Scientist: The target is an antibiotic biosynthesis monooxygenase family protein from Rhodospirillales, possibly one domain of it: MAIARIWSCRADPKDPDAYPRHFRDKVLPELDTIPGFLGAMLMRRDLDGAIEYTVLTRWVSLDVIRRFTGRDVNAAVVHPDIAVALIDYDQTVTHSEIVEKVWSSR

The starting binder is a nanobody, numbered sequentially along its chain: QVQLVESGGGLVQAGGSLRLSCAASESIFSSRTMGWFRQAPGPEREFVATISRRGTVTYYRNSVKGRFTISRDNAKNTVYLQMNNMKPEDTAVYYCAAADGLFKTKAEEFDYWGQGTQVTVSS

The two are predicted to dock like this:
Amino acid sequence: MAIARIWSCRADPKDPDAYPRHFRDKVLPELDTIPGFLGAMLMRRDLDGAIEYTVLTRWVSLDVIRRFTGRDVNAAVVHPDIAVALIDYDQTVTHSEIVEKVWSSR
Amino acid sequence: QVQLVESGGGLVQAGGSLRLSCAASESIFSSRTMGWFRQAPGPEREFVATISRRGTVTYYRNSVKGRFTISRDNAKNTVYLQMNNMKPEDTAVYYCAAADGLFKTKAEEFDYWGQGTQVTVSS
């Protein structure tokens, strides 16, 4: 079964593009070439005084995720430069087995 | 067996430059974050620079930012540290290291280490 890894952060509304730009330019190119990385979604939700970004990544196994996370698979993977630009972010991450995945063709 | 081997260390005058190289076996180097650490006389290895497996993300200790450049040649399984405008406080044994995972900056996160190369900056 494929694995979903879900992580969220809260960004400053005065700099709303900082995290999406970081994800596109720095994170995704490193993910996209890991054998067993299956894809990602970057999602946005506006909160009072913050923008919440949630990243869902899909993987063939926990062992493959360690290529992205290192030894502690539950640790957040956050570059120091983006960490100082965020209000806060999840320090630990949980993983879920994907038991059903459906995409509408319509 | 030594799987990471540093070279290029030596004596340099303040303001001068050196380029360190670290040759690695393909099994260690491939798909891993590479980094440079240093240890002066005293307690701990300190982080200097790290580079992602594709080379698209780098990070530097603040005191070397703008003076040092980490790079990698994946075809040669080699990581480099170009050190410019060197200062006496850069004097240390420099270590090459490798880790799984992205954005690693702490020594305990690195699993593979070289033997070190001495760099001495005279005033």

How does it sit?

Colleague: Its CDR2 loop lies against the target helix carrying Lys26, Glu30 and Thr33, and also reaches His79. CDR3 pairs its backbone with target Arg67 and Phe68, rests binder Phe103 against target Val77, Val78 and His79, and forms a salt bridge to Arg71. However believable, all these structures and binding effects are computed, not measured.

Scientist: What do the binder mutations Arg53→Tyr and Glu108→Ser do?

Colleague: The candidate ranks higher, and both carry forward. Arg53 hydrogen-bonds to target Thr33, whereas tyrosine rests against it and makes a backbone bond to Glu30. Ser108 keeps the backbone bond to target Arg71. Binder Ser30, Ser31 and Gly55 also gain hydrogen bonds, suggesting better-seated loops, though neither mutation can be credited alone.

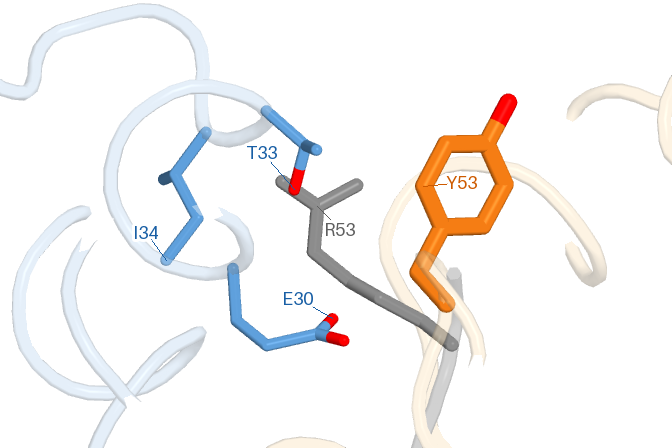
Arg53→Tyr near Glu30, Thr33 and Ile34, with the old side chain gray, the new one orange and target residues blue. Dashes in these pictures mark polar contacts in a single prediction; the description keeps to bonds found in a majority of the models.

Scientist: And Tyr59→Leu on top of that?

Colleague: Predicted affinity increases, making this the best design so far. The tyrosine only grazes target His79 at this stage, while leucine lies against both His79 and Pro80. A compact nonpolar side chain may fit those rings better.

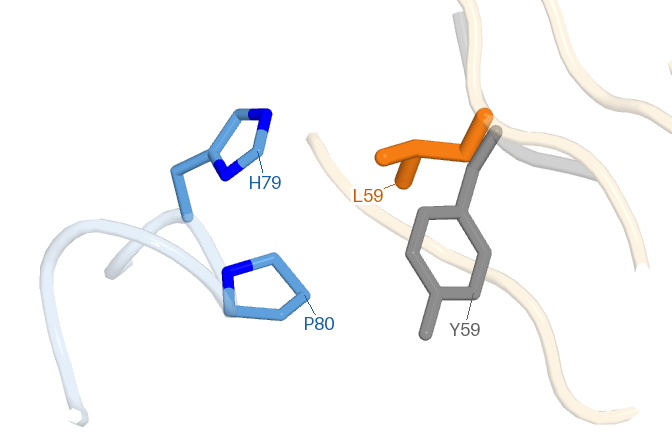
Tyr59→Leu beside target His79 and Pro80.

Scientist: What about Asp100→Leu?

Colleague: The modelled interaction gets weaker, so aspartate stays. Leucine still touches target Arg67, but has no charge to keep the salt bridge with it, which is probably the cost.

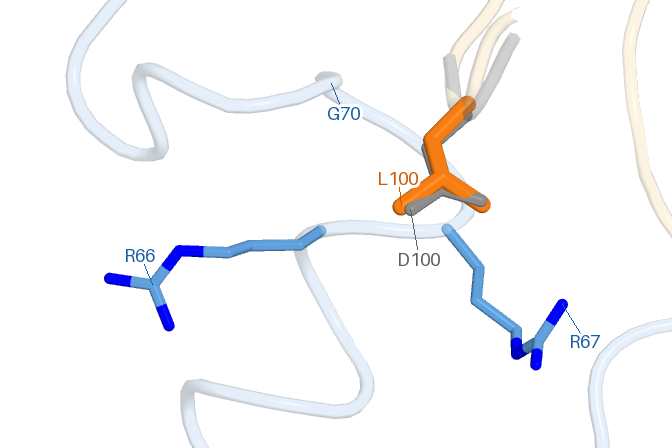
Asp100→Leu with target Arg66, Arg67 and Gly70.

Scientist: How do Gly101→Tyr and Phe103→Met fare?

Colleague: They rank far lower and are dropped. The candidate cannot be placed reliably, so its contacts are unknown. Beforehand, Gly101 bonds backbone to backbone with target Arg67, and Phe103 covers Val77, Val78 and His79. A ring may not fit where glycine sits, or methionine may cover that patch poorly.

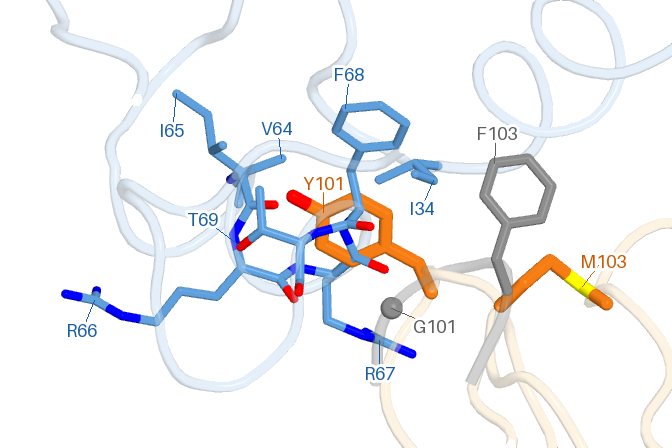
Gly101→Tyr and Phe103→Met laid onto the earlier design's pose, near target Ile34, Arg67 and Phe68.

Scientist: Ser52→Asn with Asp100→Met?

Colleague: That pair is predicted to diminish binding and is not kept. Asn52 still hydrogen-bonds to target Glu30, but lacks serine's snug contact. Met100 touches target Arg67 and Gly70 without the salt bridge, and binder Ser30 and Ser31 lose hydrogen bonds. A new salt bridge from binder Arg54 to Glu30 apparently cannot compensate.

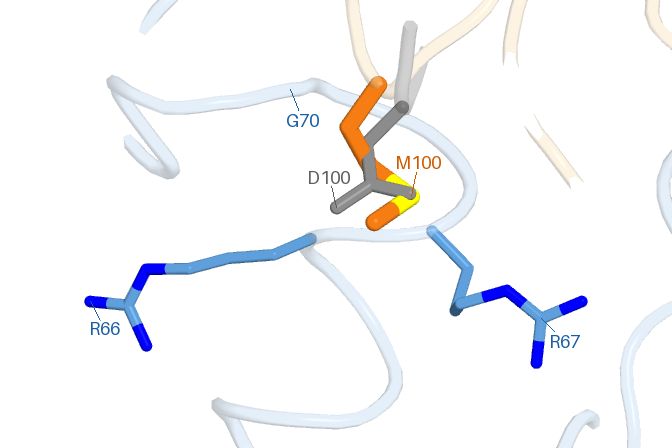
Asp100→Met with target Arg66, Arg67 and Gly70.

Scientist: What happens with Phe110→Leu and Asp111→Arg?

Colleague: Predicted affinity decreases sharply, so neither stays. In the best design so far, Phe110 brushes target Arg71 and Asp111 forms a salt bridge with it. Reversing that charge could bring repulsion, but there is no dependable structure of the candidate to show it.

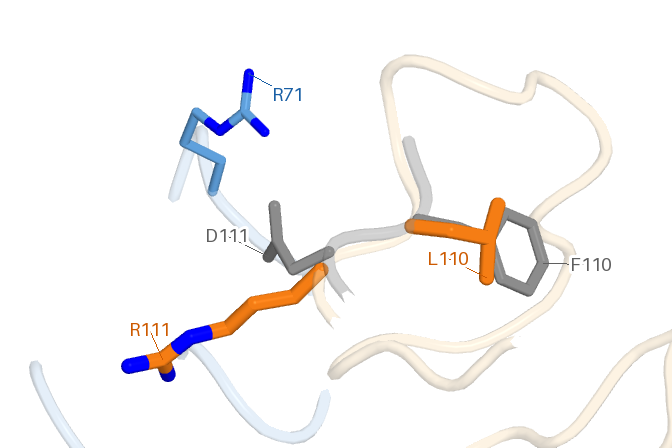
Phe110→Leu and Asp111→Arg beside target Arg71.

Scientist: And Thr56→Ile with Leu102→Phe?

Colleague: Together they are predicted to stabilize the complex, and both join the best design so far. Ile56 gives up threonine's side-chain hydrogen bonds but still lies along target Lys26, Pro29 and Glu30. Phe102 keeps leucine's contacts with target Glu30 and Phe68 and also reaches Leu31 and Ile34. The ring plausibly fills that hydrophobic patch better, though its contribution is not isolated.

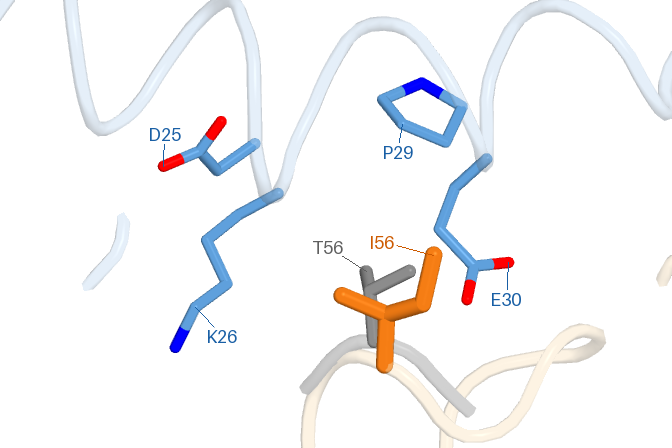
Thr56→Ile among target Asp25, Lys26, Pro29 and Glu30.

Scientist: Suppose Ser52→Asn comes with Asp100→Ser?

Colleague: The modelled interaction gets much weaker, and the pair is set aside. Asn52 touches target Glu30 without the hydrogen bond. Ser100 loses the salt bridge to target Arg67 and only skims Arg66 and Gly70. Loosening both polar anchors at once may explain the large drop.

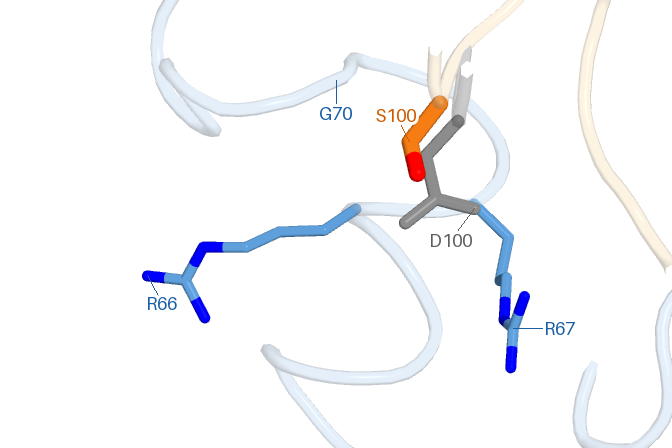
Asp100→Ser with target Arg66, Arg67 and Gly70.

Scientist: What of Tyr53→Met and Gly55→Asn?

Colleague: This candidate ranks lower and is not adopted. Met53 keeps the backbone bond to target Glu30 but shifts its contact from Thr33 to Ile34. Asn55 loses glycine's backbone bond to Glu30. Glycine allows turns that other residues find awkward, which might matter here.

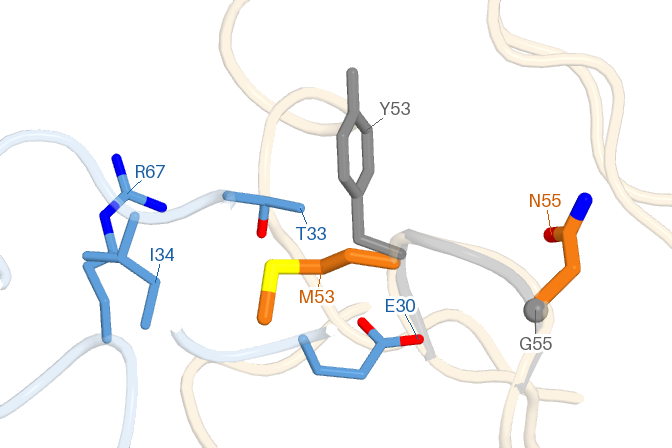
Tyr53→Met and Gly55→Asn near target Glu30, Thr33, Ile34 and Arg67.

Scientist: Arg32→Lys alone?

Colleague: Predicted affinity decreases, so arginine remains. Either residue puts a positive charge near target Arg67, and the contacts do not explain the difference.

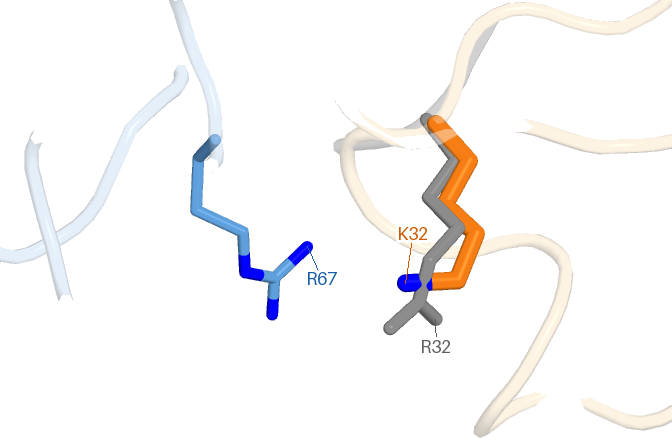
Arg32→Lys beside target Arg67.

Scientist: How about Ser31→Tyr with Arg32→Trp?

Colleague: They are predicted to destabilize the complex greatly, and are discarded. Tyr31 trades serine's hydrogen bond to the target Thr33 backbone for contact with Thr33, Ile34, Pro35 and Arg67. Trp32 removes the like charge near Arg67 but hardly reaches it. The lost bond or the added bulk may outweigh those apparent gains.

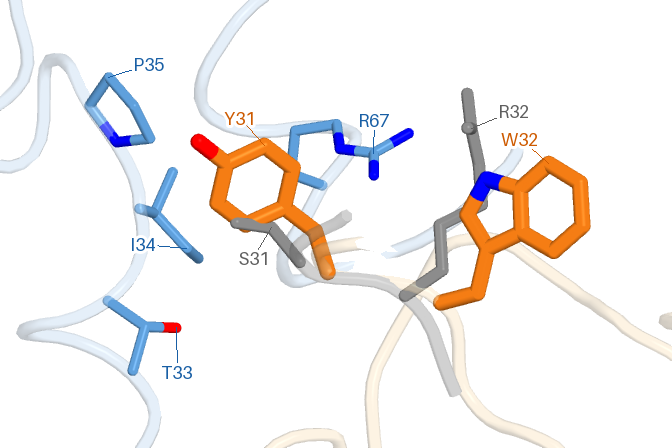
Ser31→Tyr and Arg32→Trp near target Thr33, Ile34, Pro35 and Arg67.

Scientist: And Arg54→Ser with Phe102→Leu?

Colleague: The modelled interaction gets weaker, so both are left behind. Ser54 adds a hydrogen bond to target Glu30 but loses arginine's close fit against Glu30 and Thr33. Leu102 no longer reaches target Leu31 and Ile34, and binder Gly55 and Ile56 lose their backbone bonds to Glu30. Either mutation could be responsible.

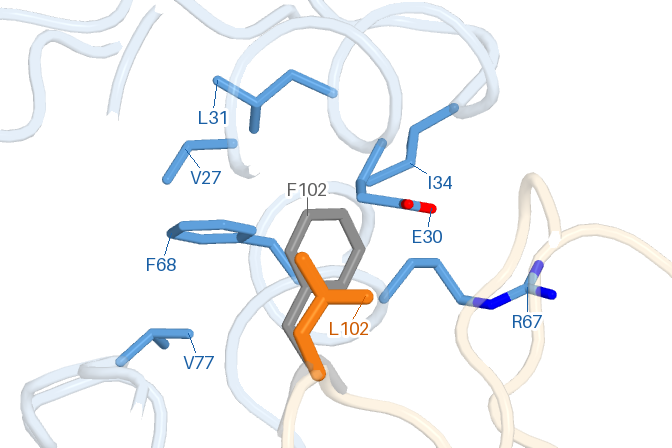
Phe102→Leu among target Glu30, Leu31, Ile34 and Phe68.

Scientist: What do Leu59→Tyr and Lys104→Gln give?

Colleague: A candidate that ranks far lower and goes no further. The local contacts hardly explain it: Tyr59 meets target His79 and Pro80 as leucine does, and Gln104 keeps the bond to the Thr69 backbone. The cost may be indirect, since binder Phe102 slips from target Leu31 and Ile34 toward Val27, and binder Phe103 loses target Val77.

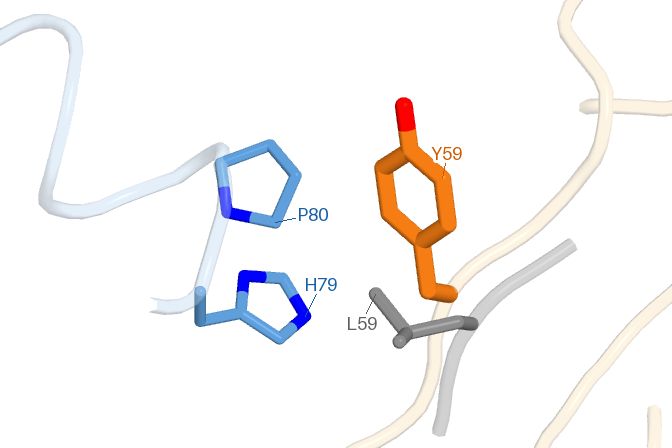
Leu59→Tyr beside target His79 and Pro80.

Scientist: Ile56→Ser together with Phe102→Leu?

Colleague: They are predicted to diminish binding, and neither is retained. Ser56 adds hydrogen bonds to target Lys26 and Glu30 but leaves Pro29, while Leu102 again falls short of Leu31 and Ile34. Extra polar bonds seem not to replace the nonpolar contact lost across the pair.

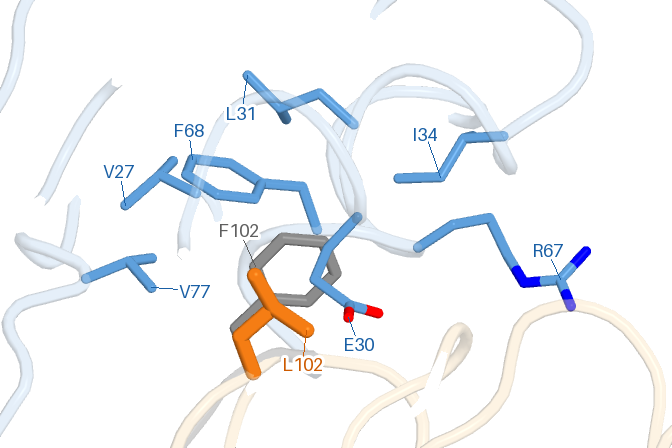
Phe102→Leu with target Val27, Leu31, Ile34 and Phe68.

Scientist: What does Gly55→Tyr do?

Colleague: It ranks lower, so glycine stays. Like asparagine, tyrosine loses the backbone bond to target Glu30 and scarcely contacts it. Binder Leu59 also loses target Pro80. This single mutation supports the idea that the turn prefers glycine.

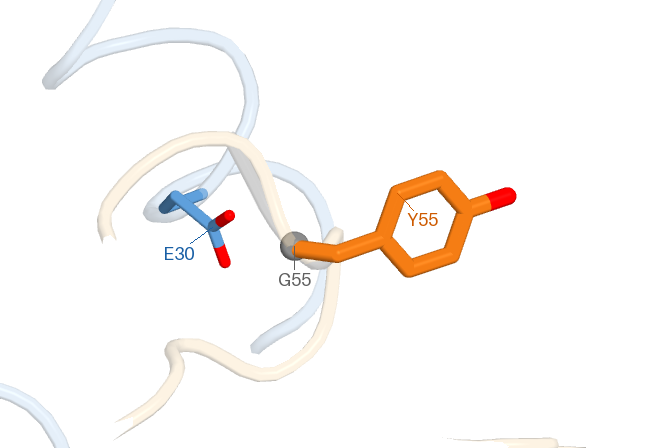
Gly55→Tyr beside target Glu30.

Scientist: And Tyr53→Ile with Glu109→Tyr?

Colleague: Predicted affinity decreases steeply, and the pair is rejected. Beforehand, Tyr53 bonds through its backbone to target Glu30 and leans on Thr33, while Glu109 only brushes target Arg71. No trustworthy arrangement emerges for the candidate, so the cause remains open.

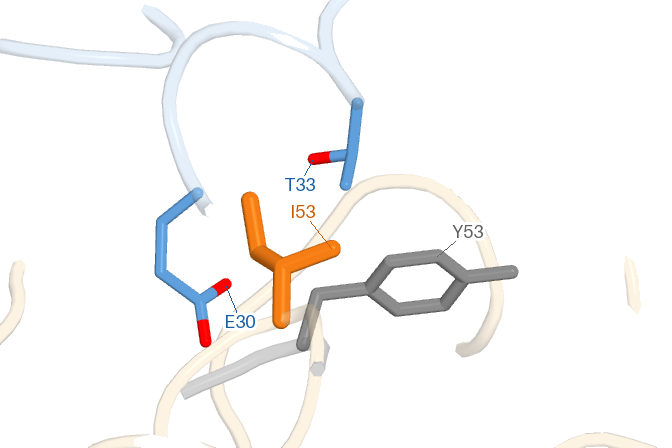
Tyr53→Ile laid onto the earlier design's pose, near target Glu30 and Thr33.

Scientist: What about Asp100→Pro?

Colleague: It is predicted to destabilize the complex severely, so aspartate is kept. The candidate's placement is uncertain, but proline cannot form the salt bridge to target Arg67. Its rigid ring might also distort the neighbouring CDR3 backbone that pairs with the target.

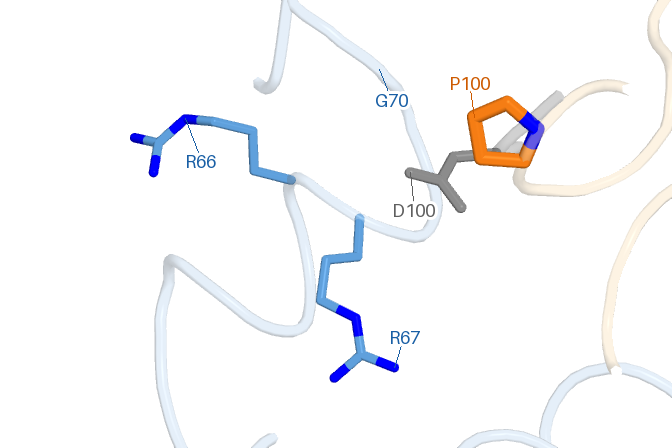
Asp100→Pro with target Arg66, Arg67 and Gly70.

Scientist: Which design is best overall?

Colleague: The one carrying Arg53→Tyr, Thr56→Ile, Tyr59→Leu, Leu102→Phe and Glu108→Ser. It ranks far higher than the start, with a confidently predicted interface: QVQLVESGGGLVQAGGSLRLSCAASESIFSSRTMGWFRQAPGPEREFVATISYRGIVTLYRNSVKGRFTISRDNAKNTVYLQMNNMKPEDTAVYYCAAADGFFKTKASEFDYWGQGTQVTVSS

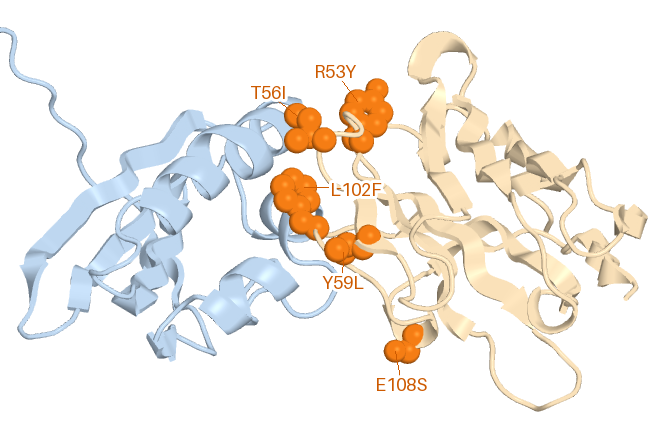
The whole final complex, target pale blue and binder pale orange, with side chains that differ from the start as orange spheres.

Scientist: So what does this target want from a binder?

Colleague: The predictions favor polar anchors beside well-fitted hydrophobic contacts. Target Glu30 takes hydrogen bonds from a small Ser52 and the binder backbone at 53 to 56, with glycine at 55. Target Arg67 and Arg71 pair with acidic side chains at binder 100 and 111, while the binder backbone at Gly101 and Phe102 pairs with that of Arg67 and Phe68.

For nonpolar contact, they favor binder Leu59 against target His79 and Pro80, Ile56 along Pro29, Phe102 reaching Leu31 and Ile34, and Phe103 over Val77 and Val78. Of these, only Leu59 is supported by a single mutation.

They argue against removing the charge at binder 100 or enlarging Gly55. Less directly, because the mutations come in pairs, they also argue against reversing the charge at 111 or putting bulky rings at 31, 32 and 101.